Antibody design against a Fusarium Nudix hydrolase domain protein

A phenylalanine on a beta strand, flanked by helices and lysine-bearing loops, marks this site on a Nudix hydrolase domain-containing protein from the Fusarium incarnatum-equiseti species complex. The structures and binding effects that follow may be plausible, but all are computed and none is measured.

Target sequence: MILSTTLFTTVSTLMILQVLSGLRKRRVLKRYRSSHSSSAMNFLQMSNTVALDYARNILFKKVDKITVGAAILHKSKRSILMLKRAAHETYYPNVFELPGGKIDGAEKIHDAIVREVKEETGLTVTKVIASSEPFTYFTEKTVDEKIILRTTLQLSYVVEVKEDGDGFVVDLEEHSEGRWVEADEADGVVMAGEMKNLVLQALQME

Starting antibody Fv: VH: QVQLQESGPGLVKPSETLSLTCTVSGYSISSIVLWNWIRQPFGKGLEWMGYITFLGLTNFNPSLKNRVTISRDTSKNQFSLKLSSVTAADTAVYYCARFDSLSQMQYWGQGTTVTVSS VL: DIQMTQSPSSLSASVGDRVTITCRASQDIDGSLNWYQQKPGKAPKLLIYYADDLQSGVPSRFSGSGSGTDYTFTISSLQPEDIATYFCQQFYIIPLTFGGGTKLEIK

This is the structural model for those sequences.
């Protein structure tokens, strides 16, 4: 409760600045975004709705959706767990990505990370160690046969898991395999350039 | 620095297929952005033709979608346009452009003129 | 399709003048609008993105404003190098659409 109150106070202050002046609000948000754009740790205790408002005011005003990803480092081998999206019937077939997904219901972003890792890999997150640089990308939403371009914010976190060794269980609904990927293998794995940068940076951490 | 460069034949006969390639340097086409083709008939406005994503997913202008194909070749860091069954109305300057999710279409090729004539 | 109605279609002004160009979208586009400058024989150059954000390296005399369906592009003090055609472009709904352009000349 105390941490939530402190976080809400900070967010409320920035939202008040946003309401008081349109032009000055946008200058404040741009300057604030420049100084805080490299850290996503502030999001962990937020619900989806709070996180969306925060992202629009602090990072980039056109954010329509948030997704999370978990960089799980192997304890004895410098590798990161990646999941391969299932074959073609999906939008992104055969692309490797971090375990993760969208935030459900009223859960906090931290809880979404824990849930998605458990659902997709069977692994139990014990600690969020660090955040990676957020990035945005376009997604498409079809409404009444019209295609609306939406901006999705990817928030990624380096996490520790309870389990030792190589074991994990892939949820076959969306992924066809999981793989521990080392830095020298990253160029041979199909992933977005922003994801590859994130993976390489995570592998340089300890 | 990011650079985009269009290439292809400048003259195409009516009823044939117009084919252009955009070569991207200083930036990977595997990035999560939209890779666009836009054309401009002489003295007229700009018309968006379509885009392709890093994964090969496409959207086309409905006015052109039966004639437009956009593809990519990641090994060459290129994406390409084909427009079938061309007529004189397809004579235009053709641009490739990168559109990122921060709402910026800041990188354009210099443009290439394609004339449809017998 | 979202139609972008840009006005005026042409404009002549003196160095130092304040220049205003407007775009009206046929429906609410939630600020999803960019402004471009195009000089003869050149590709369009992004000046303003997402209604009012100034692109890096663009002089501060350029600005944008507006919301909903009505958007305005302003040059606070016209310079000789600002001779160009200016376009707005919406990116809310596919297909992406451009305004018809405003040809700006110096008297």
């Amino acid at each position: 409760m105390i941490l939530s109150t402190t976080l809400f106070t900070t967010v409320s202050t920035l939202m008040i600045l946003q309401v008081l002046s349109g032009l000055r609000k946008r200058r404040v948000l741009k300057r604030y975004r420049s100084s805080h754009s490299s850290s996503a740790m502030n999001f962990l205790q937020m619900s989806n709705t709070v996180a969306l408002d925060y992202a629009r005011n602090i990072l980039f005003k056109k954010v329509d959706k948030i997704t999370v990803g978990a960089a799980i480092l192997h304890k004895s081998k410098r590798s990161i767990l990646m999941l391969k999206r299932a074959a073609h019937e999906t939008y992104y077939p055969n692309v490797f990505e971090l375990p993760g997904g969208k935030i459900d219901g009223a859960e906090k972003i931290h809880d979404a990370i824990v849930r998605e890792v458990k659902e997709e890999t069977g692994l139990t997150v014990t600690k969020v160690i660090a955040s990676s640089e957020p990035f945005t990308y376009f997604t498409e939403k079809t409404v009444d046969e019209k295609i609306i371009l939406r901006t999705t914010l990817q928030l990624s976190y380096v996490v520790e898991v309870k389990e030792d060794g190589d074991g994990f269980v892939v949820d076959l609904e969306e992924h066809s395999e999981g793989r521990w990927v080392e830095a020298d293998e990253a160029d041979g794995v199909v992933m977005a350039g922003e994801m590859k940068n994130l993976v390489l940076q995570a592998l340089q951490m300890e | 620095q990011v650079q985009l460069q269009e290439s292809g034949p400048g003259l195409v006969k009516p009823s044939e297929t117009l084919s252009l390639t955009c070569t991207v340097s200083g930036y990977s086409i595997s990035s999560i952005v939209l890779w666009n083709w836009i054309r401009q008939p002489f003295g007229k406005g700009l018309e968006w033709m379509g885009y392709i994503t890093f994964l090969g997913l496409t959207n086309f202008n409905p006015s052109l979608k039966n004639r437009v194909t956009i593809s990519r070749d990641t090994s060459k860091n290129q994406f390409s346009l084909k427009l079938s069954s061309v007529t004189a109305a397809d004579t235009a300057v053709y641009y490739c452009a990168r559109f990122d999710s921060l709402s910026q279409m800041q990188y354009w090729g210099q443009g290439t003129t394609v004339t449809v004539s017998s | 399709d979202i139609q972008m109605t840009q006005s005026p279609s042409s404009l002549s002004a003196s160095v130092g003048d304040r220049v205003t160009i407007t775009c009206r979208a046929s429906q609410d586009i939630d600020g999803s609008l960019n402004w471009y400058q195009q000089k003869p024989g050149k590709a369009p150059k992004l000046l303003i993105y997402y209604a009012d954000d100034l692109q890096s390296g663009v002089p501060s005399r350029f600005s944008g404003s507006g919301s909903g369906t009505d958007y305005t592009f302003t040059i606070s003090s016209l310079q000789p190098e600002d001779i160009a055609t200016y376009f707005c472009q919406q990116f809310y709904i596919i297909p992406l659409t451009f305004g018809g352009g405003t040809k700006l000349e110096i008297k």

Numbering runs sequentially along each chain. Antibody residues are labelled heavy or light, and all others belong to the target.

That phenylalanine is F138, and in the starting model heavy L34, F99 and S101 gather around it. Heavy CDR-H1 meets the helix carrying G193 and E194, while CDR-H2 reaches the Y91 and Y92 loop and strand residue E140. Light CDR-L3 makes backbone hydrogen bonds to I147 and L149, and CDR-L2 faces R26, K30, K61 and K62. Each step mutates the current lead, initially the starting design, and is compared with it.

1. Heavy S30F replaces a CDR-H1 serine whose backbone hydrogen-bonds to that of G193. Predicted binding is about the same, and the mutation is not kept. The phenylalanine preserves the bond and lies against V190 and M191, and heavy Y27 gains a hydrogen bond to E194. Heavy F99 loses touch with F138, however, which may cancel those gains.

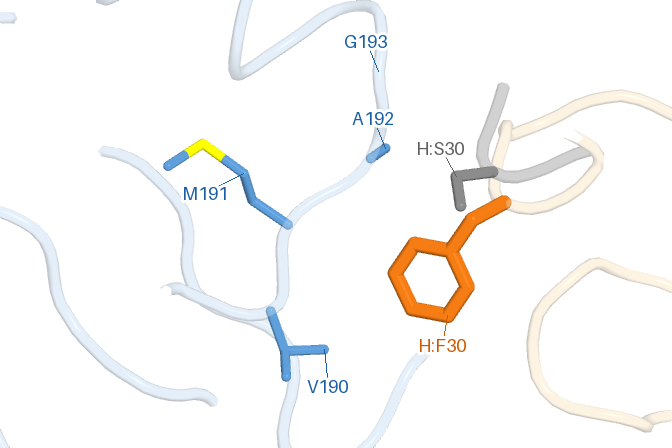
Heavy S30F beside target V190, M191 and G193, with the old side chain gray, the new one orange and target residues blue. Only one of the repeated predictions is pictured each time, with dashes for its possible hydrogen bonds; the text counts only contacts that most of the models share.

2. Heavy F99W enlarges the CDR-H3 ring that rests on F138. This is predicted to impair binding, so the starting design stays. Tryptophan touches both F138 and L149, but heavy L34 loses L149. The larger ring probably crowds its neighbour and merely takes over an existing contact.

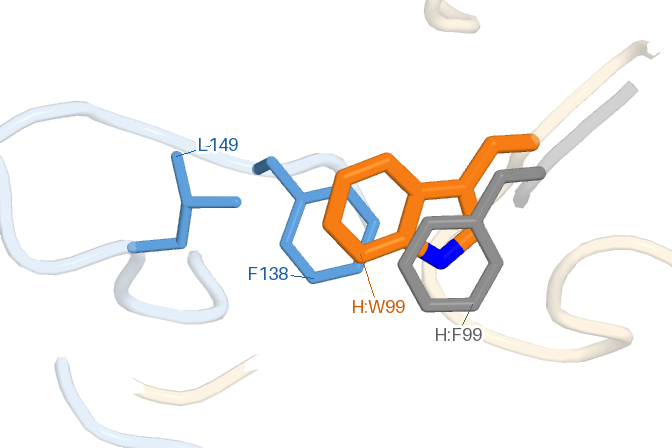
Heavy F99W with target F138 and L149.

3. Heavy F54Y/L57R changes CDR-H2, where the phenylalanine touches Y92 and A192 and the leucine touches Y91. The pair is predicted to improve binding and becomes the current lead. The tyrosine holds A192, though not Y92, while the arginine keeps Y91 and forms a salt bridge with E140. That charge pairing could outweigh the loss of the heavy S31 hydrogen bond to E194, but neither mutation is tested alone.

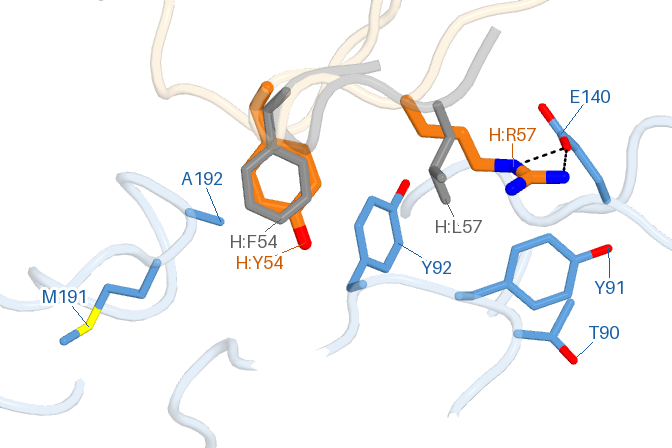
Heavy F54Y/L57R near target Y91, Y92, E140 and A192.

4. Heavy S30V/I32M alters CDR-H1. The serine has its backbone bond to G193, and the isoleucine sits against F135, Y137, A192 and E194, with a backbone bond to the last. The design is predicted to bind better and takes over as the current lead. Both positions keep the same partners, so the contacts do not explain the gain. Flexible methionine may fit between strand and helix more comfortably, though valine could also contribute.

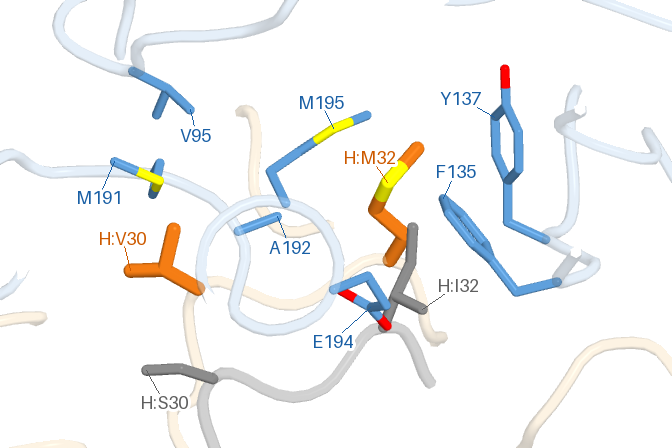
Heavy S30V/I32M with target F135, Y137, A192 and E194.

5. Heavy Y54K puts lysine in place of the ring now lying on V95 and A192. The variant is predicted to bind far worse and is dropped. The antibody shifts on the target, the lysine only grazes E194, and heavy S101 loses its hydrogen bond to the Y137 backbone. A charged, flexible side chain seems a poor substitute for a ring on this nonpolar patch.

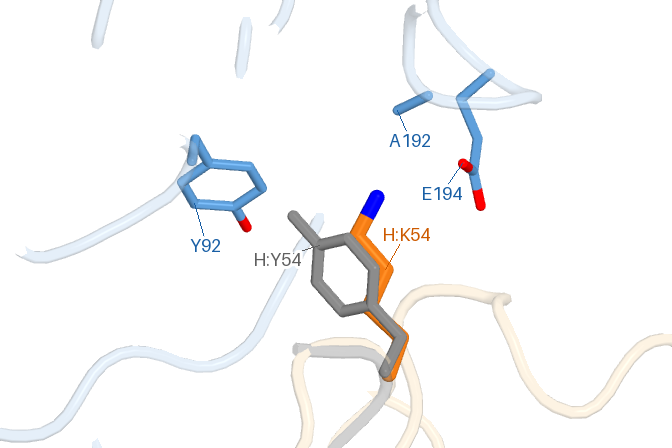
Heavy Y54K near target Y92, A192 and E194, with the old antibody laid onto the new pose.

6. Heavy S101V removes a CDR-H3 hydroxyl. The serine hydrogen-bonds to the T136 side chain and the backbone of T136 and Y137, and nestles against F138. Predicted binding hardly changes, and serine is retained. Valine gives up those bonds but contacts F60, T136, Y137, F138 and T151, so extra packing apparently compensates.

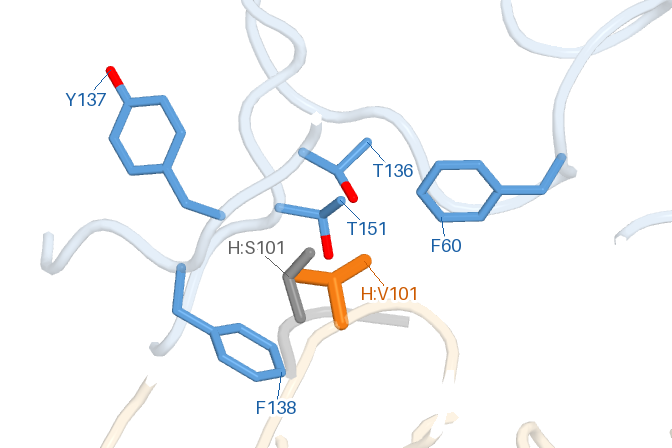
Heavy S101V among target F60, T136, Y137, F138 and T151.

7. Heavy Y54P exchanges the tyrosine over V95 and A192 for proline. This is predicted to impair binding severely, and the current lead stands. Proline makes no lasting contact with the target and may also distort the loop. Taken with lysine, it suggests that this position needs the broad face of an aromatic ring.

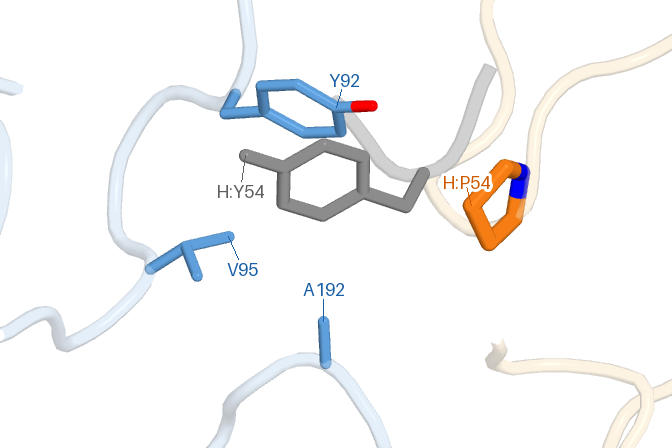
Heavy Y54P near target Y92, V95 and A192.

8. Heavy M32A trims the side chain that spans F135, Y137, A192 and E194. The alanine variant is predicted to bind worse and is set aside. The backbone bond to E194 survives, but only Y137 remains as a packing partner, and the antibody shifts position. Nonpolar bulk here probably helps seat the loop.

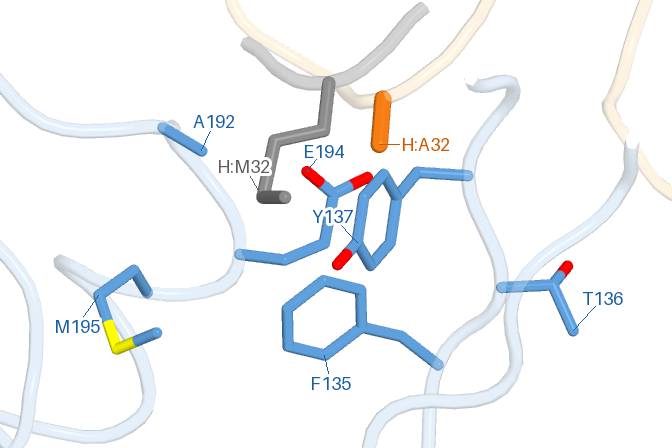
Heavy M32A with target F135, Y137, A192 and E194.

9. Heavy S31Y and light S32L enlarge serines at the edge of the interface, the first just brushing G193 and E194 and the second K62. The prediction is essentially unchanged, and neither is kept. The tyrosine lies along G193 and E194 and hydrogen-bonds to N197, while the leucine leans on K62. Losses elsewhere, including heavy L55 against V95 and the light D52 salt bridge to K61, may offset these additions.

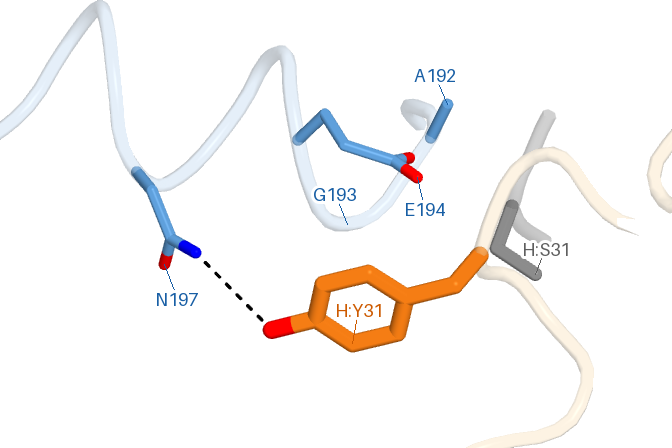
Heavy S31Y beside target G193, E194 and N197.

10. Heavy L34V/L55K replaces two leucines. The first, in CDR-H1, touches F138 and L149; the second, in CDR-H2, touches R85 and V95 and makes a backbone bond to Y92. Together the mutations are predicted to impair binding, and both are discarded. Valine no longer reaches L149, and lysine trades the leucine's contacts for a positive charge near R85. Lost packing, repulsion or both could be responsible.

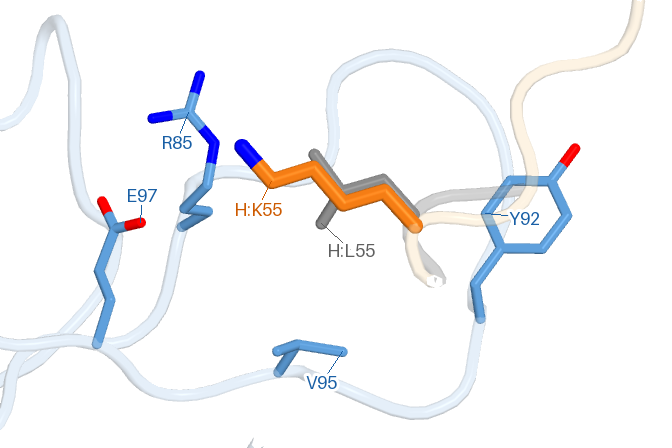
Heavy L55K near target R85, Y92 and V95.

11. Heavy L55I comes with light L96S. The heavy leucine engages R85, V95 and the Y92 backbone, whereas the light one barely reaches L149. This design is predicted to bind worse, leaving the current lead in place. Isoleucine settles against Y92 and P93 instead, without the backbone bond, and serine makes no stable target contact. Branching close to the backbone may suit heavy position 55 poorly, but the light mutation could equally be at fault.

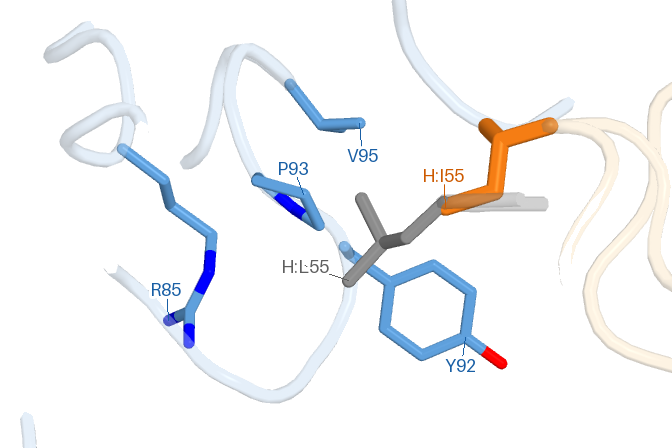
Heavy L55I with target R85, Y92, P93 and V95.

12. Heavy V33H changes a CDR-H1 residue that has no regular contact with the target. It is predicted to impair binding and is not adopted. Histidine makes no such contact either, yet neighbouring heavy M32 loses A192 and its backbone bond to E194, and heavy S101 loses its bond to Y137. The effect looks indirect, with valine helping to hold the loop in shape.

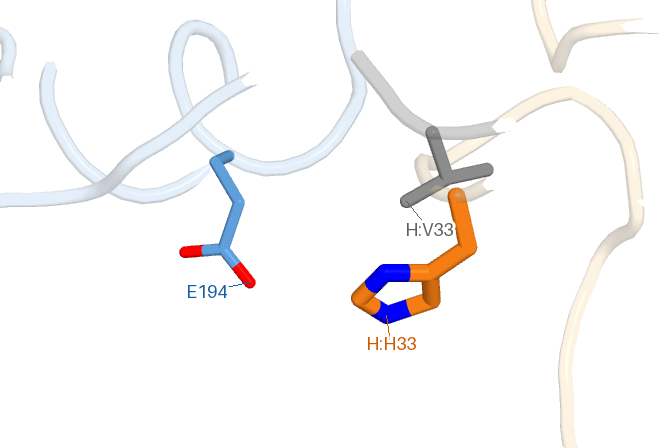
Heavy V33H near target E194.

13. Heavy M32A/S101V combines the mutations of steps 8 and 6, replacing the methionine between F135 and A192 and the serine bonded to T136 and Y137. The combination is predicted to bind far worse and is dropped. Alanine again packs only against Y137, while valine contacts T136, F138 and T151 but misses F60 and Y137. Since the alanine alone costs less, the serine's hydrogen bonds may matter more once the methionine is gone.

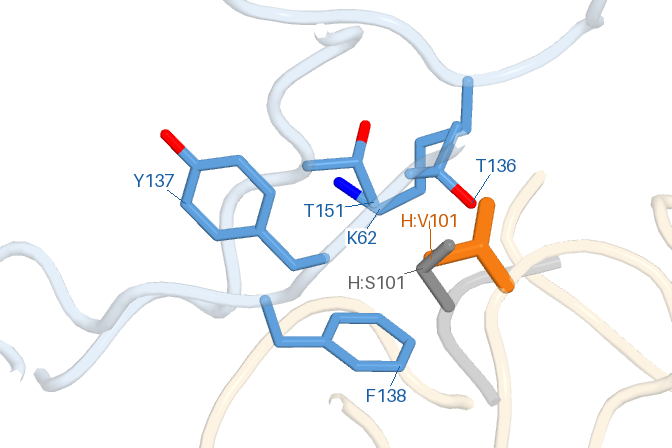
Heavy S101V, from the double mutant, with target T136, Y137, F138 and T151.

14. Heavy Y51K/S101Q replaces the CDR-H2 tyrosine that hydrogen-bonds to E140 and the serine bonded to T136 and Y137. The pair is predicted to impair binding sharply, and neither is carried forward. Lysine forms a salt bridge with E140, but heavy N59 loses its own bond there. Glutamine hydrogen-bonds to T151 and lets go of T136 and Y137. The new polar pairings seem not to replace the old, though the cost cannot be assigned to either mutation.

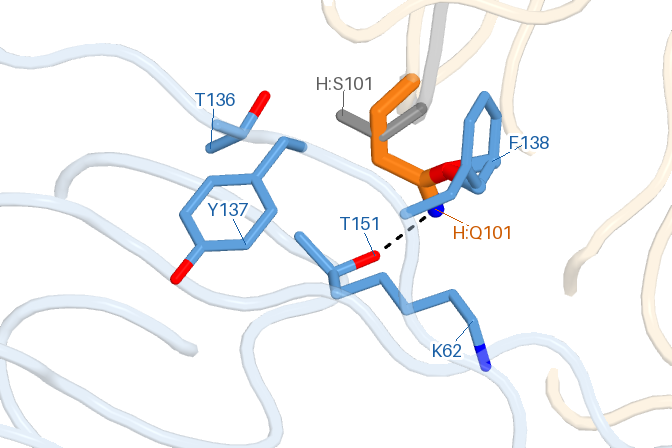
Heavy S101Q near target T136, Y137, F138 and T151.

15. Heavy Y51S shortens that same partner of E140, this time alone. The result is predicted to bind worse, so tyrosine stays. Serine has no persistent target contact, and heavy L55 slips off V95. A hydroxyl evidently needs the length of the ring to reach the glutamate.

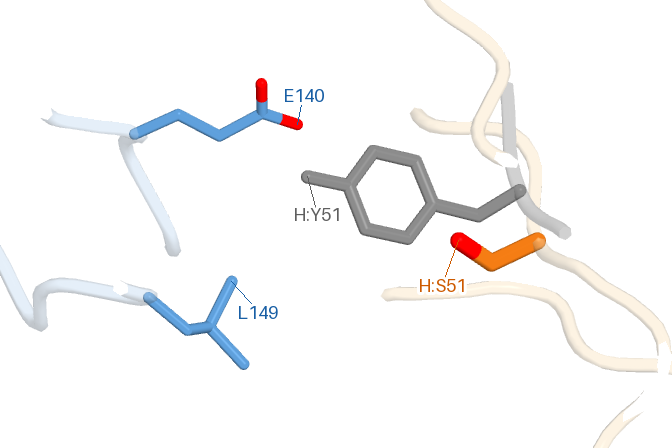
Heavy Y51S with target E140 and L149.

16. Heavy V30T and light F91Y each introduce a hydroxyl. The valine makes the backbone bond to G193, and the CDR-L3 phenylalanine rests against K62 and F138. The design is predicted to bind far worse and is passed over. Threonine keeps the bond, but tyrosine leaves F138 and only skims K62 and L149, while heavy S101 loses its bond to the T136 backbone. Heavy position 30 keeps its bond with every residue tried, which makes the tyrosine the likelier cause, although it is not isolated.

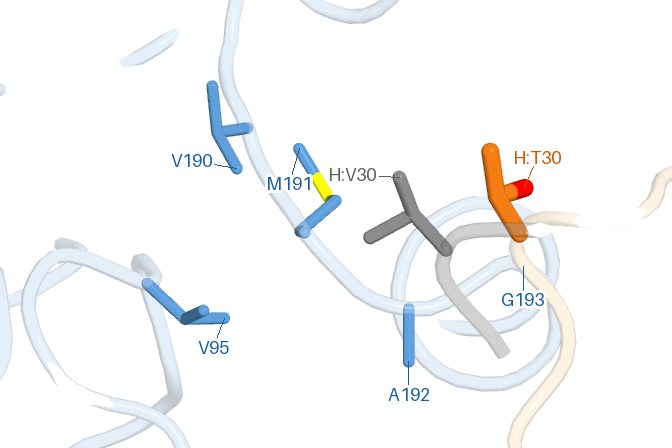
Heavy V30T beside target V190, M191 and G193.

17. Heavy L102D puts an acid in place of the CDR-H3 leucine that touches F60. It is predicted to improve binding and becomes the current lead. The aspartate makes only glancing contact with T136, and light D52 loses its salt bridge to K61, so the contacts offer no explanation. A negative charge might suit the lysine-bearing loop beside F60, but it forms no salt bridge there.

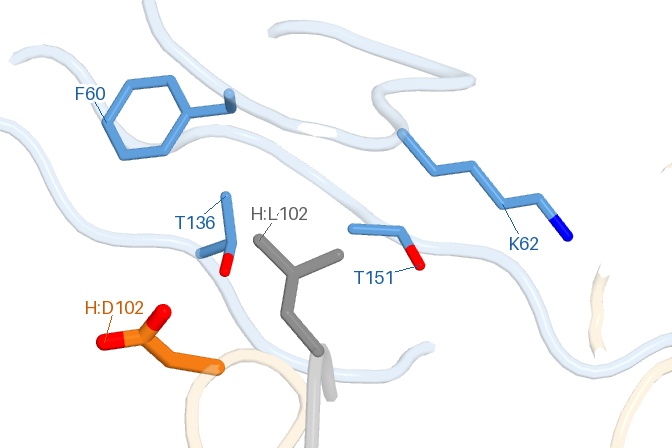
Heavy L102D near target F60, K62, T136 and T151.

The best design overall carries heavy S30V/I32M/F54Y/L57R/L102D, from steps 3, 4 and 17, with the light chain unchanged. It is predicted to bind far better than the start, and its interface is modelled with confidence. Heavy R57 still lies on Y91, but its salt bridge to E140 is absent from this model, so that explanation remains tentative.

Final antibody Fv: VH: QVQLQESGPGLVKPSETLSLTCTVSGYSIVSMVLWNWIRQPFGKGLEWMGYITYLGRTNFNPSLKNRVTISRDTSKNQFSLKLSSVTAADTAVYYCARFDSDSQMQYWGQGTTVTVSS VL: DIQMTQSPSSLSASVGDRVTITCRASQDIDGSLNWYQQKPGKAPKLLIYYADDLQSGVPSRFSGSGSGTDYTFTISSLQPEDIATYFCQQFYIIPLTFGGGTKLEIK

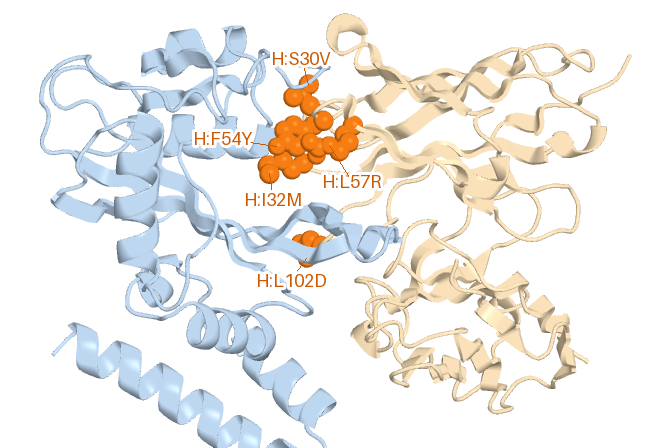
The whole final complex, with the target pale blue, the antibody pale orange and side chains that differ from the start as orange spheres.

For this target, the predictions favor a closely fitted nonpolar core: leucine at heavy 34 and phenylalanines at heavy 99 and light 91 around F138, a sizeable side chain such as methionine at heavy 32 between strand and helix, and an aromatic ring at heavy 54 over V95 and A192. Leucine at heavy 55 and valine at heavy 33 appear to support that fit.

Among polar contacts, they favor tyrosine at heavy 51, alongside heavy N59, for E140, and a small residue at heavy 101, preferably serine, against T136 and Y137. The best model also keeps light CDR-L3 bonded to the I147 and L149 backbone, light D52 and D53 paired with R26 and K30, and aspartate at heavy 102.

The predictions argue against shrinking heavy 32 or 51, removing the ring at heavy 54, or enlarging heavy 33 or 99. They argue less firmly against a positive charge beside R85 or a hydroxyl on light F91. Extra bulk at the rim, on heavy 30 or 31 or light 32, adds contacts with no predicted gain in binding.